Target, a DUF6907 domain-containing protein from Streptomyces (possibly one domain of it): MTWPRSLAIDTVDHGTVVVPEPRWCTGHGWQVTPYLADVTHYSVPVKAAAMTEGHGLVEVMRARISHAPYAVKQPEPYPVVSVSADIHLDLDPAEARQVARALRVAALRLEQIAVEAARLRGGEGR
Starting binder, an 80-residue helical minibinder: DRISREQIESFISRLEEAIEKGSFSALEILSELVKSFPSKSDQELVELYADDVRQAIKNGNKDNAKQALKNLKDVLEELQ

Predicted complex (target, then binder):
């Protein structure tokens, strides 16, 4: 049995704290000495991308399960889906169709991660 | 000129075994997989997903590595 696990995280405001690590969390190596309220768990992301002739690889969406259990200003009592989608391109019609296909894949993958997030929240669509 | 379905299936099987054993040899297998695609554009697309597997392996998280590998497998199916 490898879970539940706890991690020791150095914080700016509370020294080293031991926090529960959700089974889906990818770790905190990216997060160096956060404030306790900023401690954030992220899942493996889902991604969708198109390969275009004129713009190469275009990542149309990235989404992950996210939870900041100690957030104060905007409390997050439950995991949420964090989505990044930022496309500013002039596409020819063939490229637009490639991106459209990737957006349809993105929608499917977003729905799938939303279902998983709902399961983690106790099976309600909150 | 294209990587064959059999080669992809072999890479996936080797990755699954290495991940189950917790072996860092999975990192070298991923590098071989990416390099096996003849076009730079295919390599870039595959690399987008391979990075997640690599990160999970380095973190020692078997469950995350399996999920990231599933995401990679979906892309590889699309390329066939």
């Amino acid at each position: 049995m490898t879970w539940p696990r706890s991690l020791a995280i150095d914080t700016v405001d509370h020294g080293t704290v031991v926090v529960p690590e959700p089974r889906w969390c990818t770790g905190h190596g990216w997060q160096v000495t956060p404030y306790l309220a900023d401690v954030t768990h992220y899942s493996v992301p889902v991604k969708a991308a198109a390969m275009t002739e004129g713009h190469g690889l275009v990542e149309v969406m990235r989404a992950r399960i996210s939870h900041a259990p100690y957030a104060v200003k905007q409390p997050e009592p439950y995991p949420v889906v964090s989505v990044s989608a930022d496309i500013h391109l002039d596409l020819d019609p063939a490229e637009a169709r490639q991106v459209a296909r990737a957006l349809r894949v993105a929608a499917l993958r977003l729905e799938q991660i939303a279902v998983e997030a709902a399961r983690l929240r106790g099976g309600e669509g909150r | 000129d294209r990587i064959s379905r059999e080669q992809i299936e072999s890479f996936i099987s080797r990755l699954e075994e290495a991940i189950e054993k917790g072996s860092f040899s999975a990192l070298e297998i991923l590098s071989e997989l990416v390099k096996s695609f003849p076009s730079k554009s295919d390599q870039e697309l595959v690399e987008l997903y391979a990075d997640d597997v690599r990160q999970a392996i380095k973190n020692g998280n078997k469950d995350n590595a399996k999920q990231a590998l599933k995401n990679l497998k979906d892309v590889l199916e699309e390329l066939q």

The binder meets the target mainly through its helices 3 and 4. On helix 3, S41 packs against target M51 and L45 against target L57, both on strands. L48 touches target K47 and L57 and hydrogen-bonds to K47 through its own backbone. Y49 lies over K47, its side chain hydrogen-bonding to the K47 backbone and to R109 on a target helix. D52 forms a salt bridge with K47 and rests on P45, and the N59 side chain hydrogen-bonds to the backbone of T26. N61, in the loop between the two helices, touches target W3. On helix 4, D63 pairs with R23 and E78 with R109, both as salt bridges, while the side chains of N64 and N71 hydrogen-bond to the backbones of C25 and P45; N64 also touches V44. The site thus combines a greasy strand surface around M51 and L57 with positive charges at R23, K47 and R109.

All structures and outcomes here are computed, not measured, and real binding may differ. Each design is compared with the reference, the best design so far; the starting binder is the first reference.

The first design carries D52N, on helix 3. D52N against the reference: predicted worse, by a large margin. In the reference, D52 pairs with target K47 and packs against P45. The model finds no settled position for N52, so neither contact can be counted on. Asparagine is close to aspartate in size but has no charge, which probably costs the salt bridge to the lysine. The reference stays as it is.

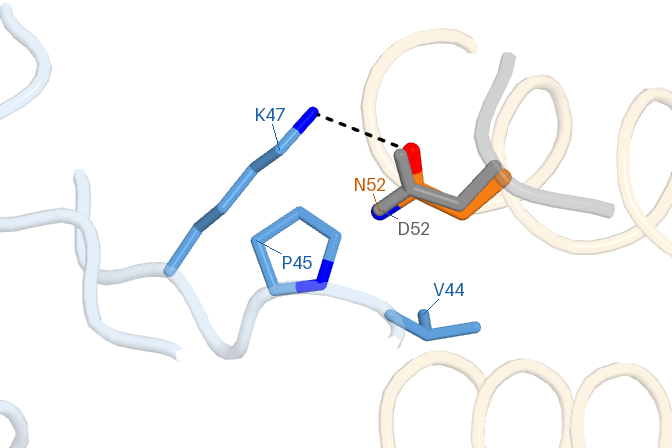
Close-up of D52N, with the old side chain in gray, the new one in orange, and target residues V44, P45 and K47 in blue. These views use one predicted model apiece and draw its polar contacts as dashes; a bond that most other predictions lack is treated as absent in the text.

The next swap is Y49M, also on helix 3. Binding to the target under Y49M is predicted to be preserved. Y49 packs on target K47 and makes two side-chain hydrogen bonds, to the K47 backbone and to R109. M49 keeps only the packing. Methionine cannot replace those hydrogen bonds, so they probably contribute little on balance here. With no gain, the reference is unchanged.

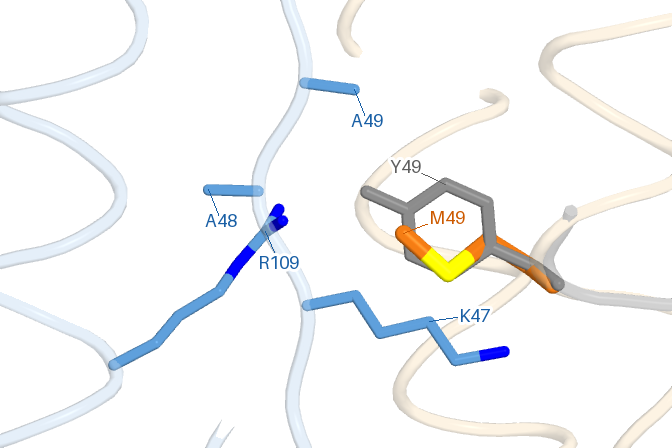
Close-up of Y49M, with target residues K47, A48, A49 and R109.

N64S changes helix 4, where N64 faces a target loop. Once N64S is made, the binder is expected to grip the target about as tightly as the reference does. S64 still hydrogen-bonds to the backbone of C25, but it packs on T26 instead of V44. Nearby, Q67 and A68 of the binder pick up V44, while N61 lets go of W3. Serine is small and polar like asparagine, which may be why it can stand in. The reference is kept.

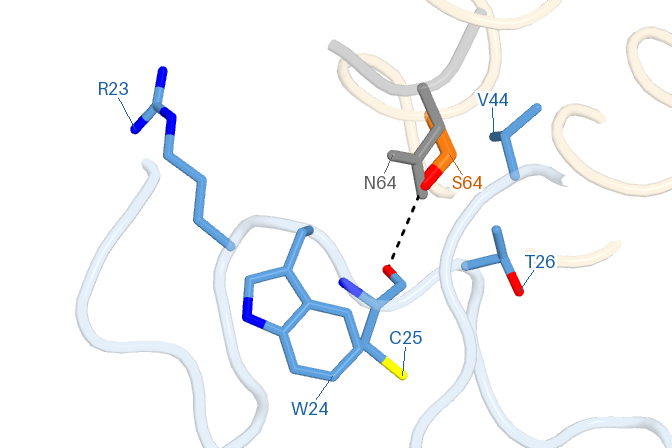
Close-up of N64S, with target residues R23, W24, C25, T26 and V44.

N64E tests the same position with a longer, negatively charged side chain. In the model, N64E produces much looser binding than the reference. The hydrogen bond to the C25 backbone and the packing on V44 are no longer reliably seen, because E64 has no well-defined placement. Since serine is tolerated here, the likely trouble is glutamate's added size or charge, though the contacts cannot say which. The reference does not change.

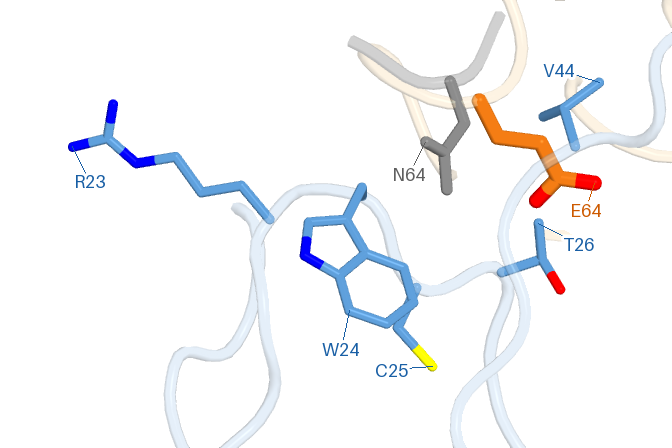
Close-up of N64E, with target residues R23, W24, C25, T26 and V44.

E78A lies near the end of helix 4. Under E78A, interaction with the target is predicted to be disfavoured. E78 forms a salt bridge with target R109, and A78 makes no lasting contact with the target at all. N61 also loses W3, but the same loss accompanies N64S without a penalty. The likelier cause is the missing negative charge opposite the arginine. The reference remains in place.

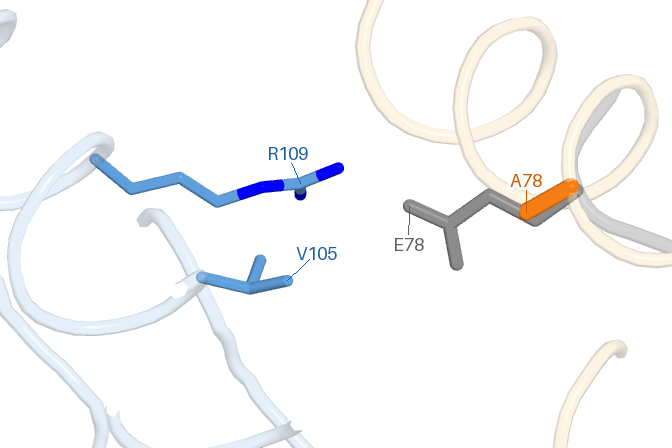
Close-up of E78A, with target residues V105 and R109.

L30A is on helix 2, away from the target. L30A against the reference: predicted worse. Neither L30 nor A30 has a steady contact with the target, yet L48 on helix 3 loses its packing on L57. Alanine is much smaller than leucine, so the swap may loosen packing inside the binder and disturb the interface indirectly. The contacts alone do not establish this. The reference stands.

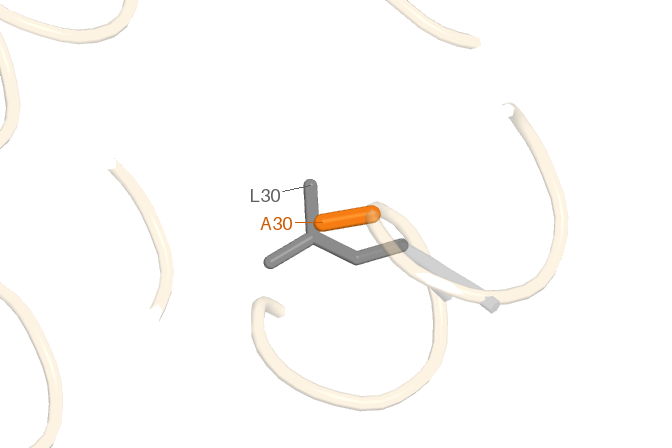
Close-up of L30A, with no target residue near enough to be drawn.

S41L is at the start of helix 3, over the greasy strand surface. Binding to the target under S41L is predicted to be improved. S41 touches only M51; L41 packs on M51, G56 and L57. Its neighbour L45 also gains M51, while L48 gives up L57 and N61 gives up W3. A larger, nonpolar side chain plausibly suits this greasy patch better than a small polar one, and the gain appears to outweigh the two lost contacts. The design with L41 becomes the reference.

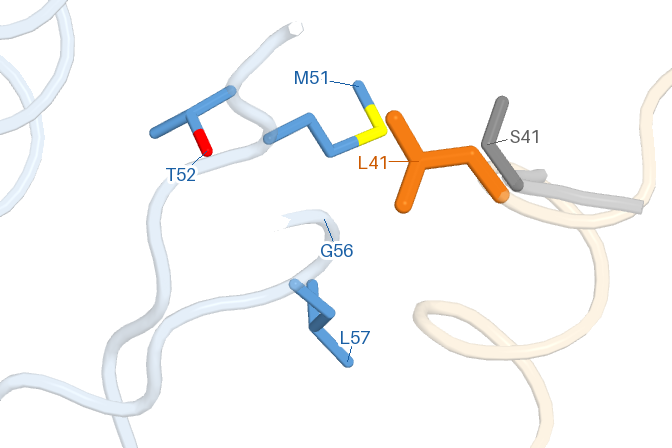
Close-up of S41L, with target residues M51, T52, G56 and L57.

L45F is one helical turn along from L41, over the same patch. Once L45F is made, the binder is expected to grip the target more tightly than the reference does. L45 packs on M51 and L57; F45 keeps both and adds A49. Y49 loses its hydrogen bond to R109 in the process, a loss that Y49M also shows without a penalty. The broader nonpolar surface of phenylalanine probably covers more of the patch. The design carrying both L41 and F45 is now the reference.

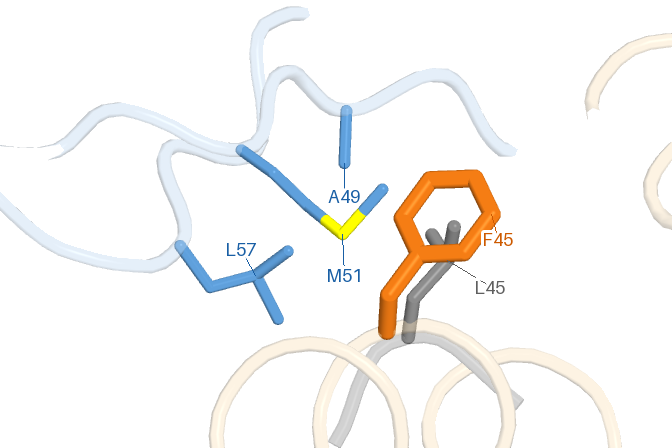
Close-up of L45F, with target residues A49, M51 and L57.

A56M is further down helix 3. In the model, A56M produces binding equivalent to that of the reference. A56 has no steady contact with the target, whereas the longer M56 packs on T26 and V44. These new contacts bring no predicted gain, and nothing in the interface explains why. The reference is retained.

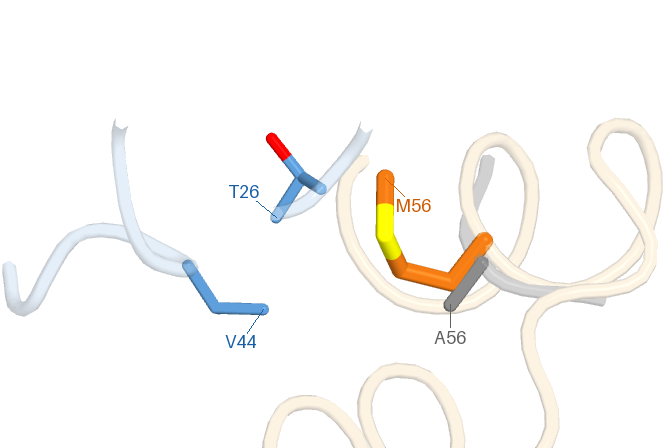
Close-up of A56M, with target residues T26 and V44.

K58R is on helix 3, outside the interface. Under K58R, interaction with the target is predicted to be unaffected. Neither K58 nor R58 makes a steady contact with the target. The swap also keeps the positive charge, so a neutral result is unsurprising. The reference carries on unchanged.

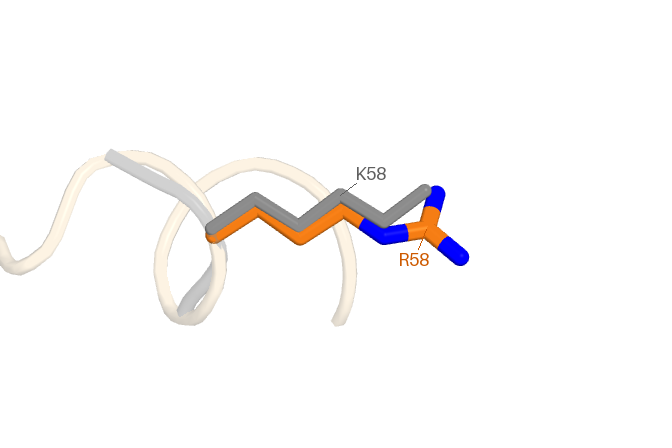
Close-up of K58R, with no target residue near enough to be drawn.

Q7E is on helix 1, also away from the target. Q7E against the reference: predicted equivalent. Q7 touches nothing on the target, and neither does E7. The swap adds a negative charge, but probably too far from the site to matter. The reference is still the design with L41 and F45.

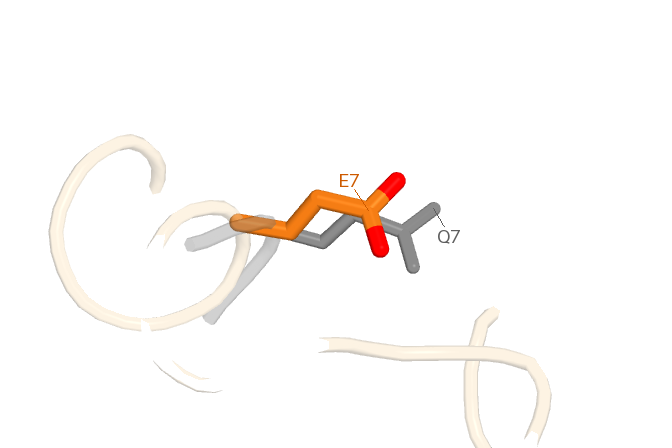
Close-up of Q7E, with no target residue near enough to be drawn.

N59K is near the end of helix 3. Binding to the target under N59K is predicted to be preserved. In the current reference, N59 has only a marginal contact with target T26, its earlier hydrogen bond having faded. The K59 side chain hydrogen-bonds to the T26 backbone, and D63 of the binder gains packing on R23. Both changes look favourable, yet no predicted benefit follows, and the contacts do not show why. The reference is not replaced.

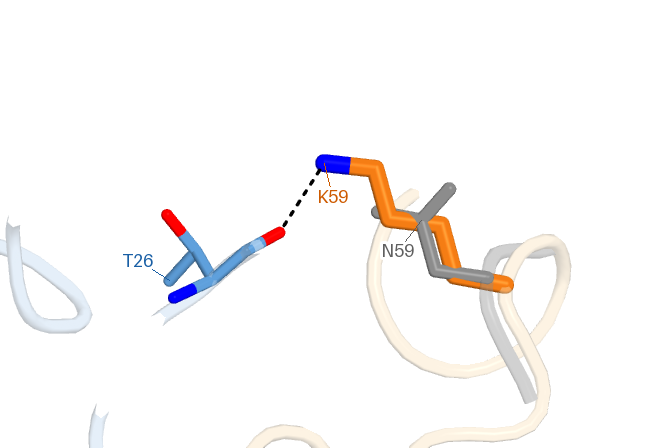
Close-up of N59K, with target residue T26.

Q67W puts a large aromatic residue on helix 4. Once Q67W is made, the binder is expected to grip the target about as tightly as the reference does. Q67 has no steady contact with the target in the reference, while W67 packs on S43 and V44. As with A56M, new packing near V44 comes without a predicted gain. This edge of the site may simply offer little to a larger side chain. The reference holds.

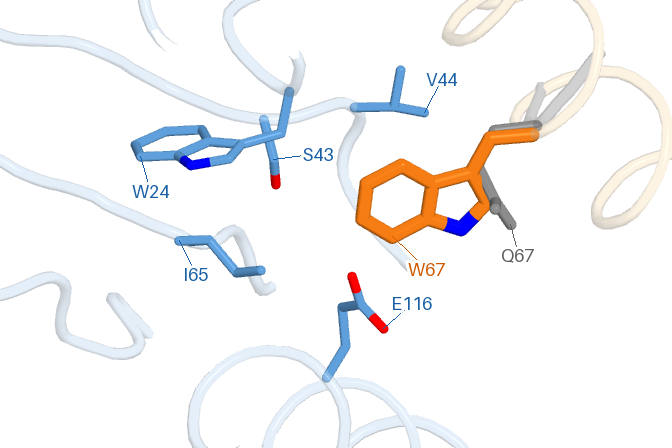
Close-up of Q67W, with target residues W24, S43, V44, I65 and E116.

L41W returns to position 41 with a bulkier side chain. In the model, L41W produces looser binding than the reference. L41 packs on M51, G56 and L57; W41 keeps M51 but trades the other two for T52 and E53. Binder E44 now touches L57. Tryptophan is probably too large to settle where leucine does, and its new partners are more polar. Leucine stays at position 41, and the reference with it.

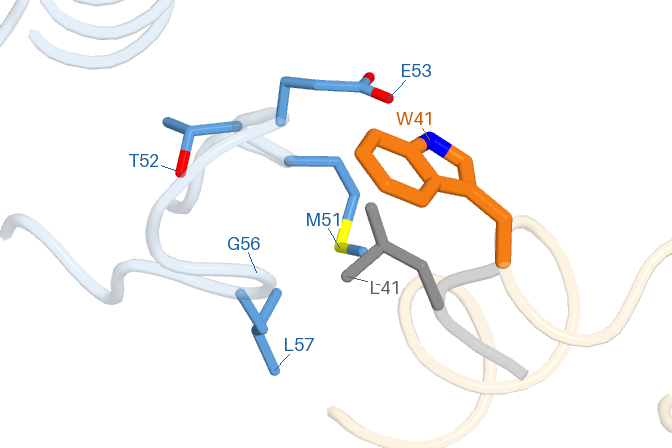
Close-up of L41W, with target residues M51, T52, E53, G56 and L57.

L48N places a polar residue in the middle of helix 3. Under L48N, interaction with the target is predicted to be strongly disfavoured. The backbone hydrogen bond from position 48 to K47 survives, but the side chain moves its packing from K47 to L57. L41 loses G56 and L57, and E78 loses its salt bridge with R109. New contacts appear as well: Y49 packs on A49, and the side chains of N61 and N64 hydrogen-bond to the backbones of R23 and W24. These evidently do not compensate. A polar side chain is probably a poor fit among so many nonpolar neighbours. The reference keeps L48.

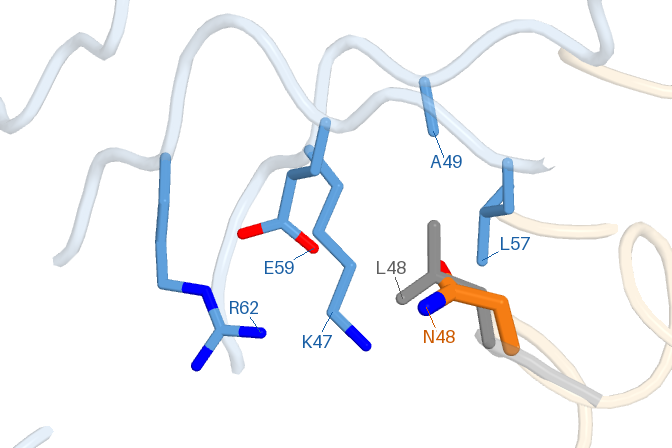
Close-up of L48N, with target residues K47, A49, L57, E59 and R62.

F45W exchanges one aromatic residue for a larger one. F45W against the reference: predicted worse. W45 still packs on M51 and L57 but loses A49, the contact that F45 had added. The extra bulk of tryptophan probably prevents it from fitting as closely as phenylalanine. F45 remains in the reference.

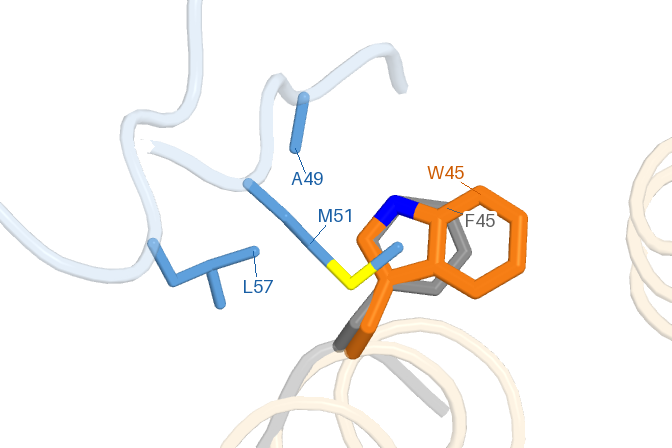
Close-up of F45W, with target residues A49, M51 and L57.

A68I is on helix 4, where A68 only grazes target V44. Binding to the target under A68I is predicted to be severely impaired. I68 packs on V44 properly, but N71, further along the helix, loses its side-chain hydrogen bond to the P45 backbone. The larger side chain may push this part of helix 4 out of place, so that one nonpolar contact is gained at the expense of the surrounding fit. The reference keeps A68.

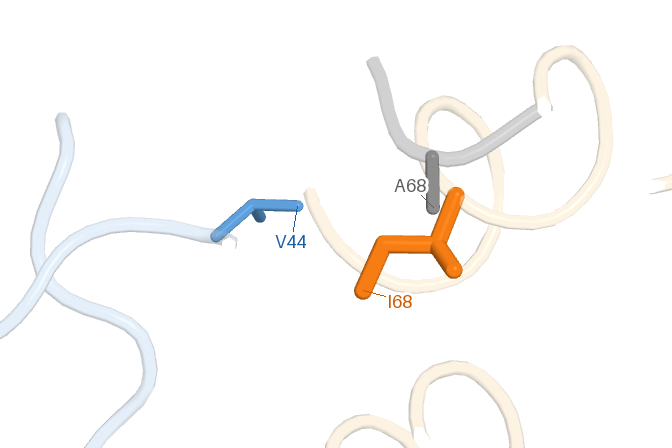
Close-up of A68I, with target residue V44.

L48Y tries a large aromatic residue at position 48. Once L48Y is made, the binder is expected to grip the target more loosely than the reference does. Y48 keeps the backbone hydrogen bond to K47 and packs on K47, A49, L57 and E59, with a further hydrogen bond to E59. The Y49 side chain also hydrogen-bonds to the A49 backbone. Against this, L41 loses G56 and L57, F45 loses L57, and binder K70 comes up against R109, which has the same charge. The bulk of tyrosine probably displaces its neighbours. The reference is left as it was.

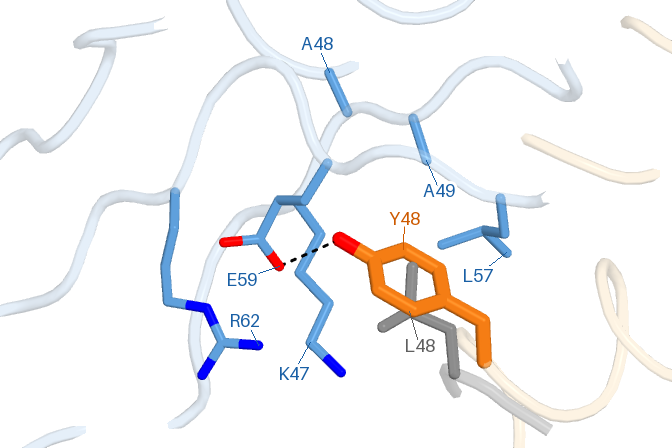
Close-up of L48Y, with target residues K47, A48, A49, L57, E59 and R62.

F45Y keeps the aromatic ring and adds a hydroxyl group. In the model, F45Y produces looser binding than the reference. Y45 packs on A49, M51 and L57 just as F45 does, and Y49 even regains its hydrogen bond to R109. The contacts therefore do not account for the result. One plausible reason is that the polar hydroxyl is unwelcome against a nonpolar surface. The reference keeps F45.

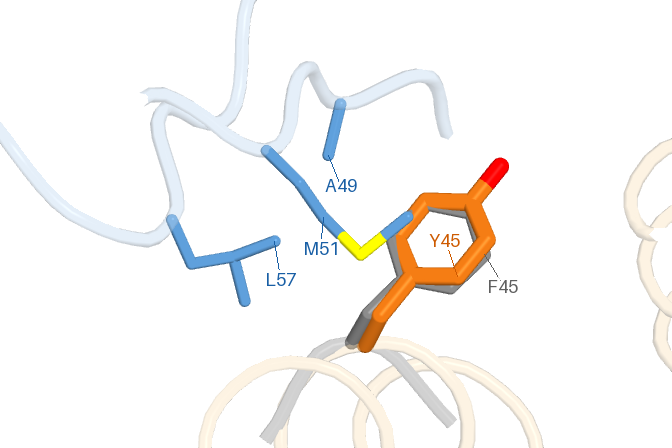
Close-up of F45Y, with target residues A49, M51 and L57.

The best design overall is therefore the starting binder with two swaps, S41L and L45F. It is predicted to bind far better than the start, and its interface is modelled with confidence.

Final binder: DRISREQIESFISRLEEAIEKGSFSALEILSELVKSFPSKLDQEFVELYADDVRQAIKNGNKDNAKQALKNLKDVLEELQ

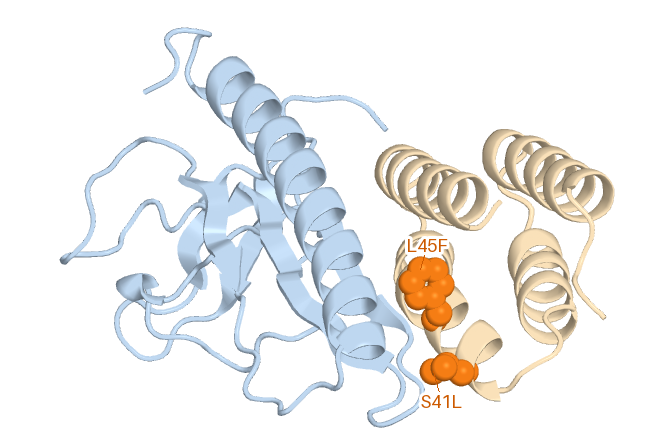
The whole final complex, with the target in pale blue, the binder in pale orange, and the side chains that differ from the start as orange spheres.

The predictions favor a binder that lays a nonpolar stretch of helix over the strand residues A49, M51 and L57 and surrounds it with well-placed charges. Position 41 favors leucine: serine covers too little of the patch, and tryptophan slides off G56 and L57. Position 45 favors phenylalanine over leucine, tryptophan and tyrosine, which points to a flat, nonpolar side chain of moderate size. Position 48 favors leucine, since both asparagine and tyrosine there disturb the contacts of L41.

Around this core, the predictions favor a negative charge at position 52 to meet K47 and another at position 78 to meet R109. D63 sits opposite R23 in the same way, but no swap tests it. Position 64 wants a small polar side chain that can reach the C25 backbone; asparagine and serine both serve, while glutamate does not. Position 68 is best left small, and N71 next to it is worth protecting, though its own contribution is never isolated. Position 49 is more forgiving, since methionine does as well as tyrosine, at least in the starting binder.

What the predictions advise against is bulk or polarity added to the central patch, and the loss of a charge that already has a partner. They also caution against counting contacts: A56M, N59K and Q67W all add some without a predicted gain, and L48Y adds several yet is expected to bind less well. Residues far from the target are not all free to change either. K58R and Q7E appear neutral, but L30A does not, perhaps because L30 helps hold the binder's own helices in place.